Reading the interface of a minibinder for a ParB/Sulfiredoxin domain-containing protein

The starting design is a 73-residue minibinder that lays three helices against a mostly helical face of its target, a bacterial ParB/Sulfiredoxin domain-containing protein. All structures and binding outcomes here come from computation, not experiment.

Target: MKFKDCFVGEDGNVWRASSLIKASKDFVVFSFDVSSVDQSEILRWKLVNLHDYLNHSRRVYDANLTTPIILRSDGYIMNGWHRVIKALYLKVKYLPAKQFKVDLEPDFSVEDSCSEEESI

Starting design: NEVDYEEAEKLFEELLEEDNFEAVGFVGIFLEIRLKFADNGKISEEQKKQIIKIKEEFYSLLAKFIKKKEKSQ

Folding the sequences together gives this model.
Amino acid sequence: MKFKDCFVGEDGNVWRASSLIKASKDFVVFSFDVSSVDQSEILRWKLVNLHDYLNHSRRVYDANLTTPIILRSDGYIMNGWHRVIKALYLKVKYLPAKQFKVDLEPDFSVEDSCSEEESI
Amino acid sequence: NEVDYEEAEKLFEELLEEDNFEAVGFVGIFLEIRLKFADNGKISEEQKKQIIKIKEEFYSLLAKFIKKKEKSQ
Repeated sequence: MKFKDCFVGEDGNVWRASSLIKASKDFVVFSFDVSSVDQSEILRWKLVNLHDYLNHSRRVYDANLTTPIILRSDGYIMNGWHRVIKALYLKVKYLPAKQFKVDLEPDFSVEDSCSEEESI
Repeated sequence: NEVDYEEAEKLFEELLEEDNFEAVGFVGIFLEIRLKFADNGKISEEQKKQIIKIKEEFYSLLAKFIKKKEKSQ
């Protein structure tokens, strides 16, 4: 089961990109220093076959660097990882960014999704 | 597995038909980043073997594409 256009946290909580964008609509945009990124975070991505690599590569190529990335209160990138990767490749130093002061409640969890499909 | 490879081949060909050579090139960037962290011990040997297999599949597709272009000329 794949969660298209979602951020999946380590705890199994899921945020839709649309929810993050909507909740951050009126946030102040600041300049995010791309060099501060821990590139090892992409190791958490589900990249298990060549098709996954090609899909992510297409998304990096298509990424629009003028669209603000969205950060969790602790600075973790919740939306815009493909923009960050593109910026790193193009040696662009700064990206527009928004950051939550109080984190958004998740839309659902992986466990809730499985429970919703379960019928006894 | 064979189904995943066939899906990858279809996407690979689609990108090249769109002249999206840079998108195909980003596969190499992702592989390089992940192998860098394998050398740092941040991923398992099993994960490293998986990445190497994917790298081999990618260059196999690239070789097939080059061969097809030579025949069509």

Binder helix 1 runs along target H51, L54 and R58. Helix 2 crosses the middle of the site, from target Y61 past Y53 to L43, and helix 3 lies near target V48 and L50. Each variant is compared with the parent, the best design so far. Residues belong to the binder unless marked as the target's.

Problem: F12 rests on target L54, and E14 forms a salt bridge with target R58. What does F12L/E14N do?

Solution: The pair is predicted to be harmless, and the parent stays. L12 still reaches target L54, while N14 has no lasting contact. Neither the ring nor the salt bridge appears essential.

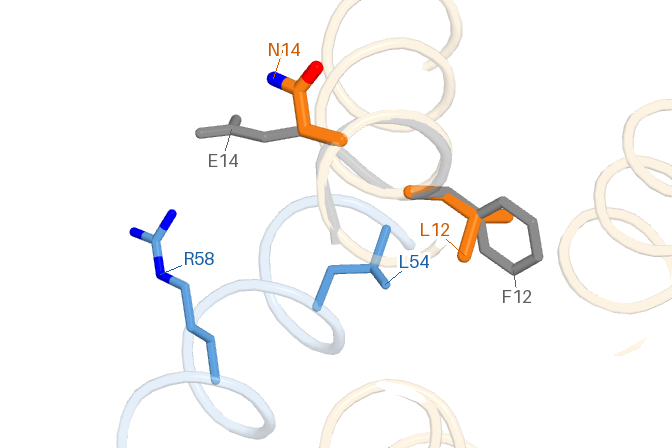
F12L/E14N beside target L54 and R58, with old side chains gray, new ones orange and target residues blue. Here and below, any dashes link polar atoms that lie close in one sampled model; the text goes by what most predictions agree on, which may be fewer bonds.

Problem: R34 hydrogen-bonds to target Y53 and the I42 backbone and lies against target L43 and L47. F37 touches target Q39, S40 and L43. How does R34S/F37Y fare?

Solution: It is a predicted gain and becomes the parent. S34 keeps the bond to target Y53, and Y37 sits on target S40. Removing a long, charged side chain from hydrophobic surroundings may help, though either substitution could be responsible.

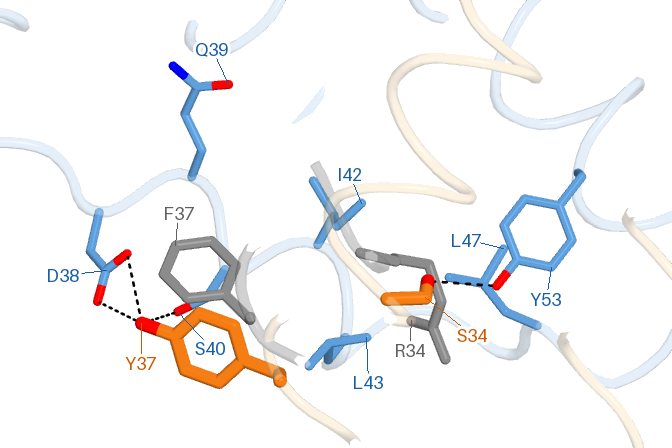
R34S/F37Y with target Q39, S40, I42, L43, L47 and Y53.

Problem: F30 nestles among target I42, W45, Y53, S57, V60 and I85. What follows from F30I?

Solution: Predicted binding is about the same, so the parent stays. I30 touches target I42, Y53, H56 and S57, and S34 loses its hydrogen bond. A smaller hydrophobic side chain seems sufficient.

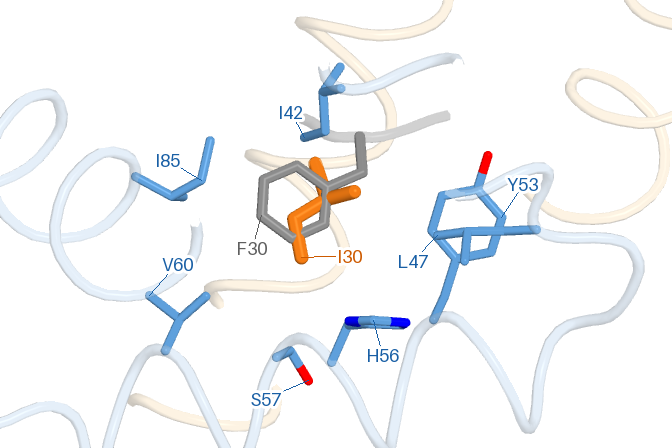
F30I among target I42, Y53, H56, S57, V60 and I85.

Problem: L11 contacts target H51, L54 and N55, while E14 now only grazes target R58. What about L11I/E14L?

Solution: The variant ranks lower and is dropped. I11 reaches only target H51, and L14 has no stable partner. Since E14 was already replaced without apparent cost, the lost reach at position 11 is the likelier cause.

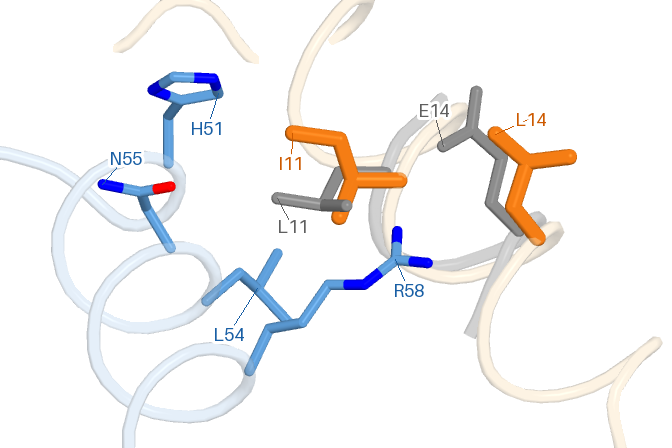
L11I/E14L near target H51, L54, N55 and R58.

Problem: D4 leans on target N49, and F12 on target L54. What is the effect of D4P/F12Y?

Solution: It is predicted to be harmful, and the parent stays. Both contacts survive, so they offer no explanation. Proline may disturb the start of the helix, or the added hydroxyl may suit its hydrophobic neighbor poorly.

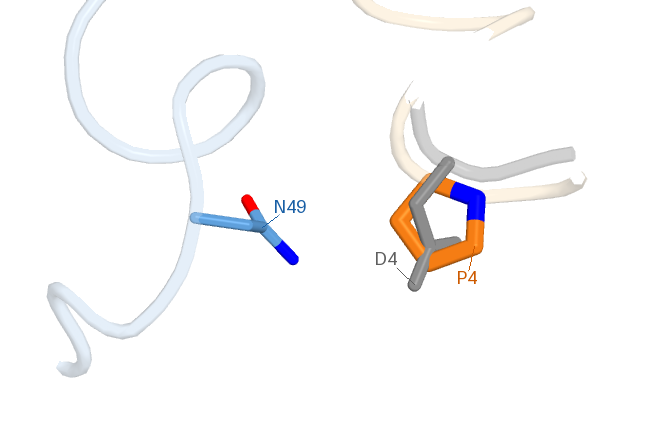
D4P beside target N49.

Problem: D4 touches target N49. V27 lies on target Y53 and L54, with a backbone hydrogen bond to target S57. How does D4Q/V27I compare?

Solution: Predicted binding is weaker, so it is set aside. Q4 hydrogen-bonds to target N49, while I27 presses on target Y53, L54 and S57 without the backbone bond. Position 27 may have little spare room.

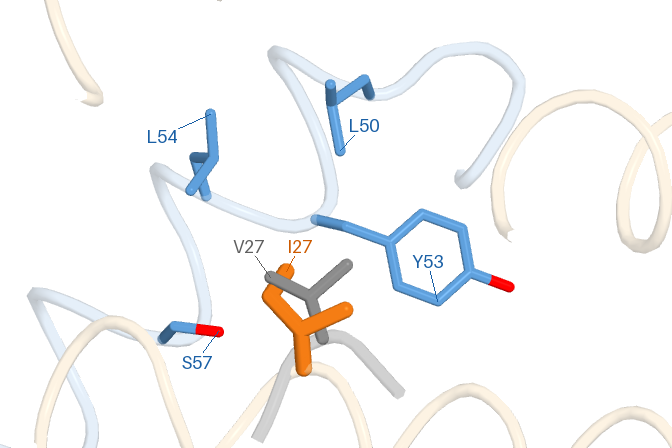
V27I with target L50, Y53, L54 and S57.

Problem: L11 meets target H51, L54 and N55, and F30 occupies the pocket around target I42, W45 and I85. What does L11F/F30Y do?

Solution: The result is a large predicted loss, and the parent stays. F11 trades target H51 for R58. Y30 keeps most of its neighbors but brings a hydroxyl into a largely hydrophobic pocket, which could be costly. The two effects cannot be separated.

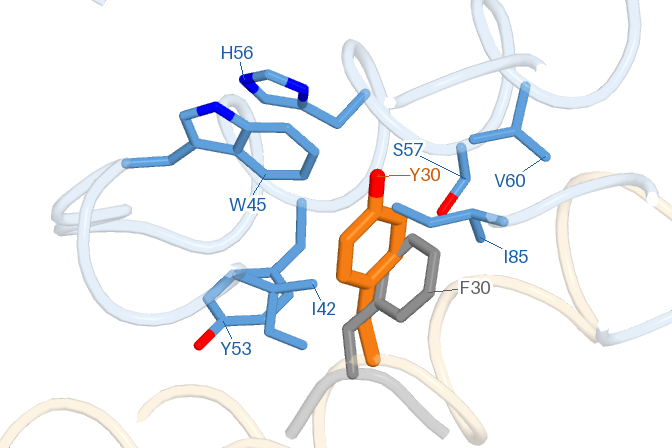
F30Y among target I42, W45, Y53, H56, V60 and I85.

Problem: A23 sits against target Y61, and V27 against target Y53, L54 and S57. Where does A23R/V27H rank?

Solution: It ranks lower and is discarded. R23 adds a salt bridge to target D62, and H27 hydrogen-bonds to target Y53 and S57 but leaves L54. N20 and E22 lose target Y61. The larger side chains may displace helix 2, outweighing the new polar contacts.

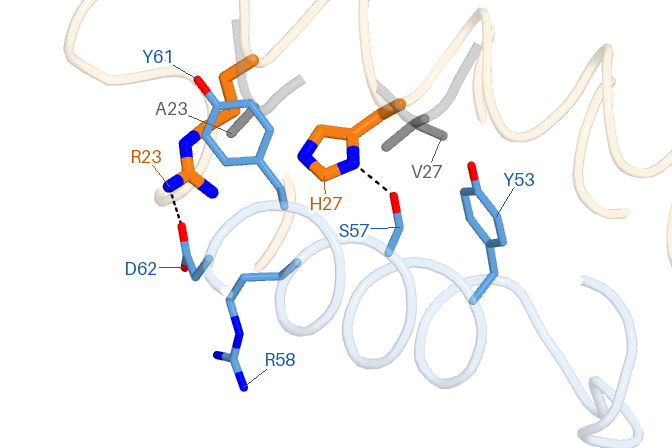
A23R/V27H near target Y53, S57, Y61 and D62, with the old binder laid onto the new pose.

Problem: S34 hydrogen-bonds to target Y53, and Q50 to the backbone of target V48. What happens with S34L/Q50F?

Solution: It is predicted to be severely damaging and is not kept. The binder cannot be placed reliably, so its contacts are unknown. Both new side chains are bulky and unable to hydrogen-bond, a plausible cause.

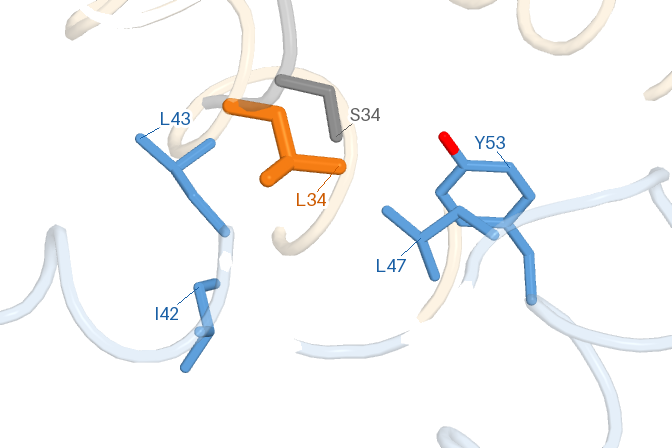
S34L with target I42, L43, L47 and Y53.

Problem: I51 just brushes target Y53, as E57 does target L50. How does I51M/E57Y fare?

Solution: It is a predicted loss, and the parent stays. Y57 settles on target L50 and M51 skims target L43 and Y53, but D4 and E7 lose target N49 and H51. Extra bulk on helix 3 may shift helix 1.

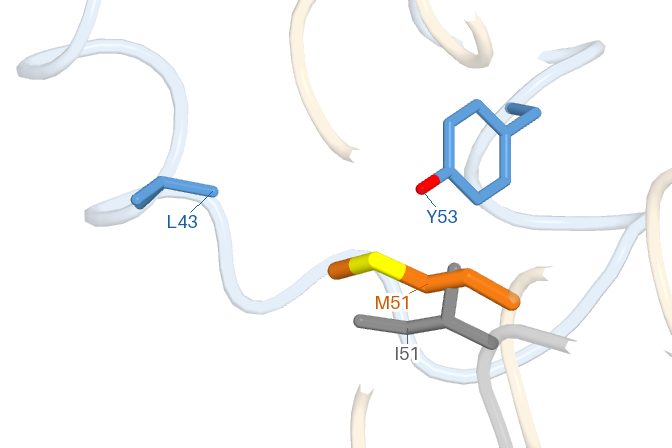
I51M near target L43 and Y53.

Problem: E57 makes only glancing contact with target L50. What does E57D change?

Solution: It is predicted to be tolerated, with no real change, so the parent stays. D57 is just as marginal, suggesting that the acid's length matters little.

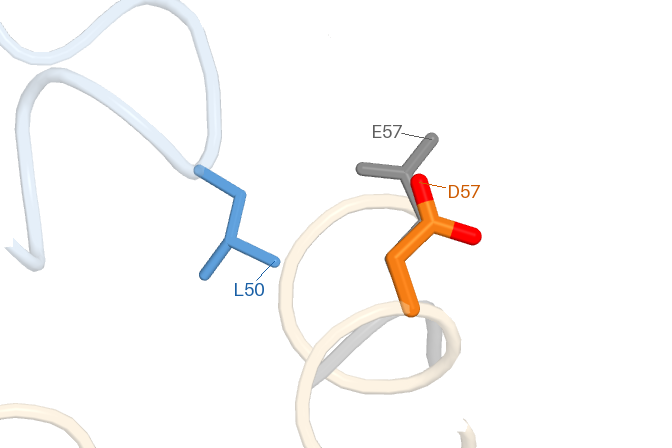
E57D beside target L50.

Problem: L31 lies against target Y53. What is the effect of L31M?

Solution: Predicted binding is weaker, and leucine is retained. M31 touches the same residue, so the contacts leave the loss unexplained. Branched leucine may fit the ring better than flexible methionine.

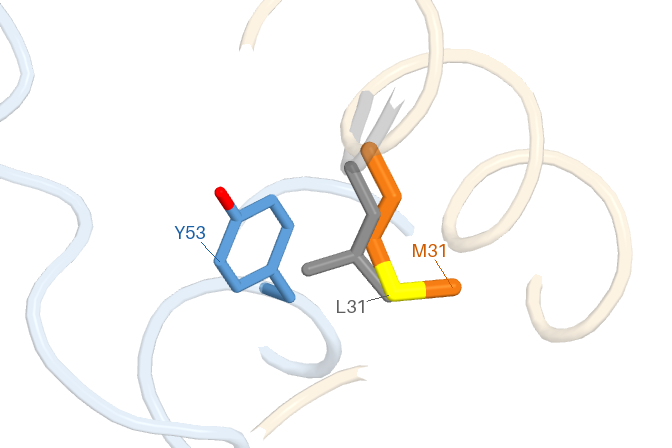
L31M against target Y53.

Problem: L16 has no lasting target contact, and Q50 hydrogen-bonds to the backbone of target V48. What about L16V/Q50N?

Solution: This variant ranks higher and becomes the parent. N50 keeps the bond with a shorter side chain, and V16 stays off the interface. N20 and A23 gain hydrogen bonds to target Y61 and S57, and V24 reaches target L54, while D4 and E7 lose their packing and V27 its backbone bond. Either substitution might have reseated the binder.

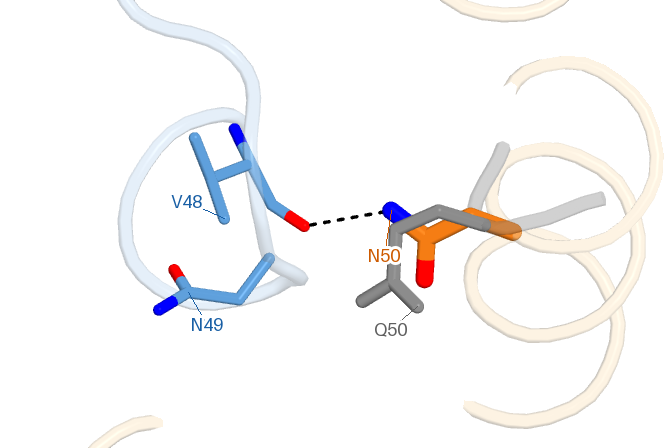
Q50N beside target V48 and N49.

Problem: In this parent, F30 contacts target I42, W45, Y53, H56, S57 and I85. What does F30I do here?

Solution: It is predicted to be helpful and is carried forward. I30 touches only target I42, Y53 and H56, and S34 loses its bond. However, V27 regains its bond to target S57, I29 reaches target L88, and Y37 trades target L43 for Q39. The smaller residue may let helix 2 settle better. Its earlier neutral result suggests that the benefit depends on the parent.

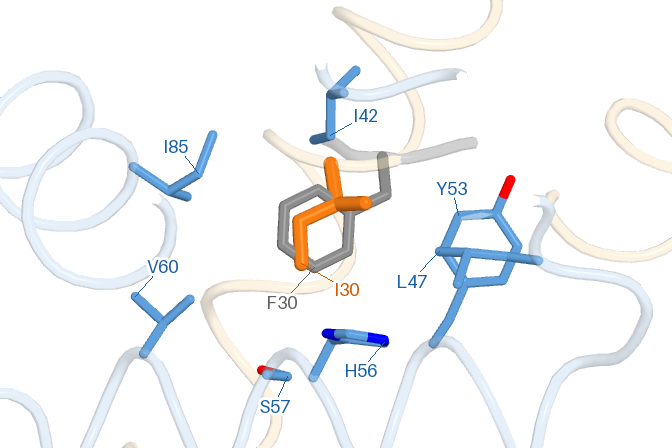
F30I in the later parent, with target I42, Y53, H56, S57 and I85.

Problem: I51 lies at the fringe of target Y53. How does I51E compare?

Solution: It is predicted to be harmful and is dropped. E51 does hydrogen-bond to target Y53, but that may not repay placing a charge where a hydrophobic residue sat.

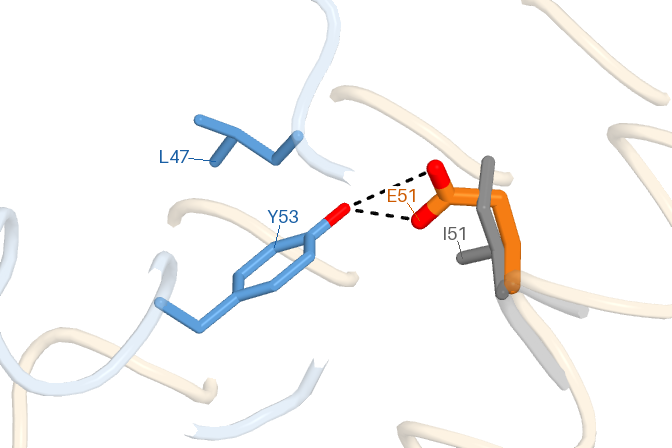
I51E near target L47 and Y53.

Problem: G25 scarcely meets target S57 and Y89, while I29 rests on target L88 and Y89. What follows from G25E/I29F?

Solution: Predicted binding is stronger, making this the parent. E25 lies along target Y89 and hydrogen-bonds to it, and F29 spans target I85, L88 and Y89. I30 swaps target I42 for W45, and S34 recovers its bond. Fuller coverage of this patch probably helps, and replacing glycine may steady the helix.

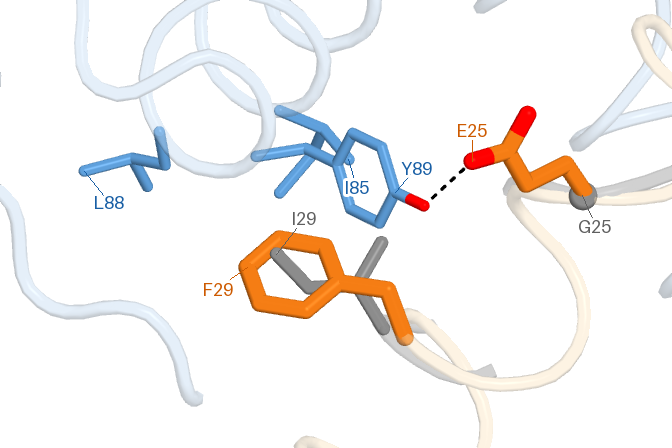
G25E/I29F with target I85, L88 and Y89.

Problem: E7 grazes target H51, and I54 contacts target N49, L50 and Y53. Where does E7H/I54L rank?

Solution: It ranks far lower, and the parent stays. H7 sits on target H51 and L54 keeps the old partners, but E22 and A23 lose hydrogen bonds to target Y61 and S57, and V24 leaves target L54. A change in seating may be the cause, from either substitution.

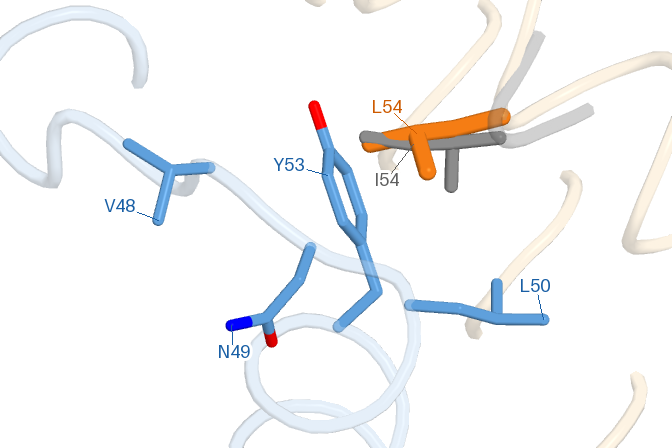
I54L with target V48, N49, L50 and Y53.

The best design carries L16V/G25E/I29F/F30I/R34S/F37Y/Q50N. It ranks far higher than the start, and its interface is predicted with confidence.

Final design: NEVDYEEAEKLFEELVEEDNFEAVEFVGFILEISLKYADNGKISEEQKKNIIKIKEEFYSLLAKFIKKKEKSQ

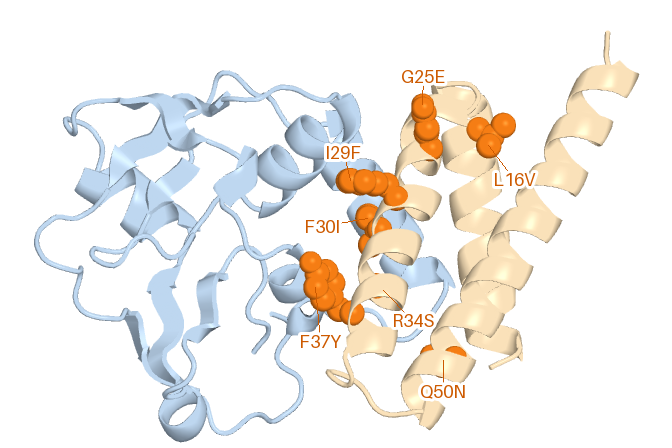
The final complex, with the target pale blue, the binder pale orange and side chains that differ from the start as orange spheres.

The predictions favor a hydrophobic center on helix 2: F26 against target V60, Y61 and Y89, compact V27 and branched L31 on target Y53, and medium-sized I30 by target W45 and H56. Beside it, they favor E25 with F29 over target I85, L88 and Y89. L11, F12 and L15 cover target L54, while I54 and F58 cover target L50. The preferred polar partners are short, with S34 for target Y53 and N50 for the target V48 backbone.

The predictions argue against methionine at 31 and an acid at 51. Less certainly, because these substitutions come in pairs, they discourage changing L11 or I54, enlarging 23 or 27, tyrosine at 30, and bulky hydrophobic residues at 34 and 50. An added hydrogen bond or salt bridge is no guarantee of a predicted gain, and close fit along helix 2 appears to matter more.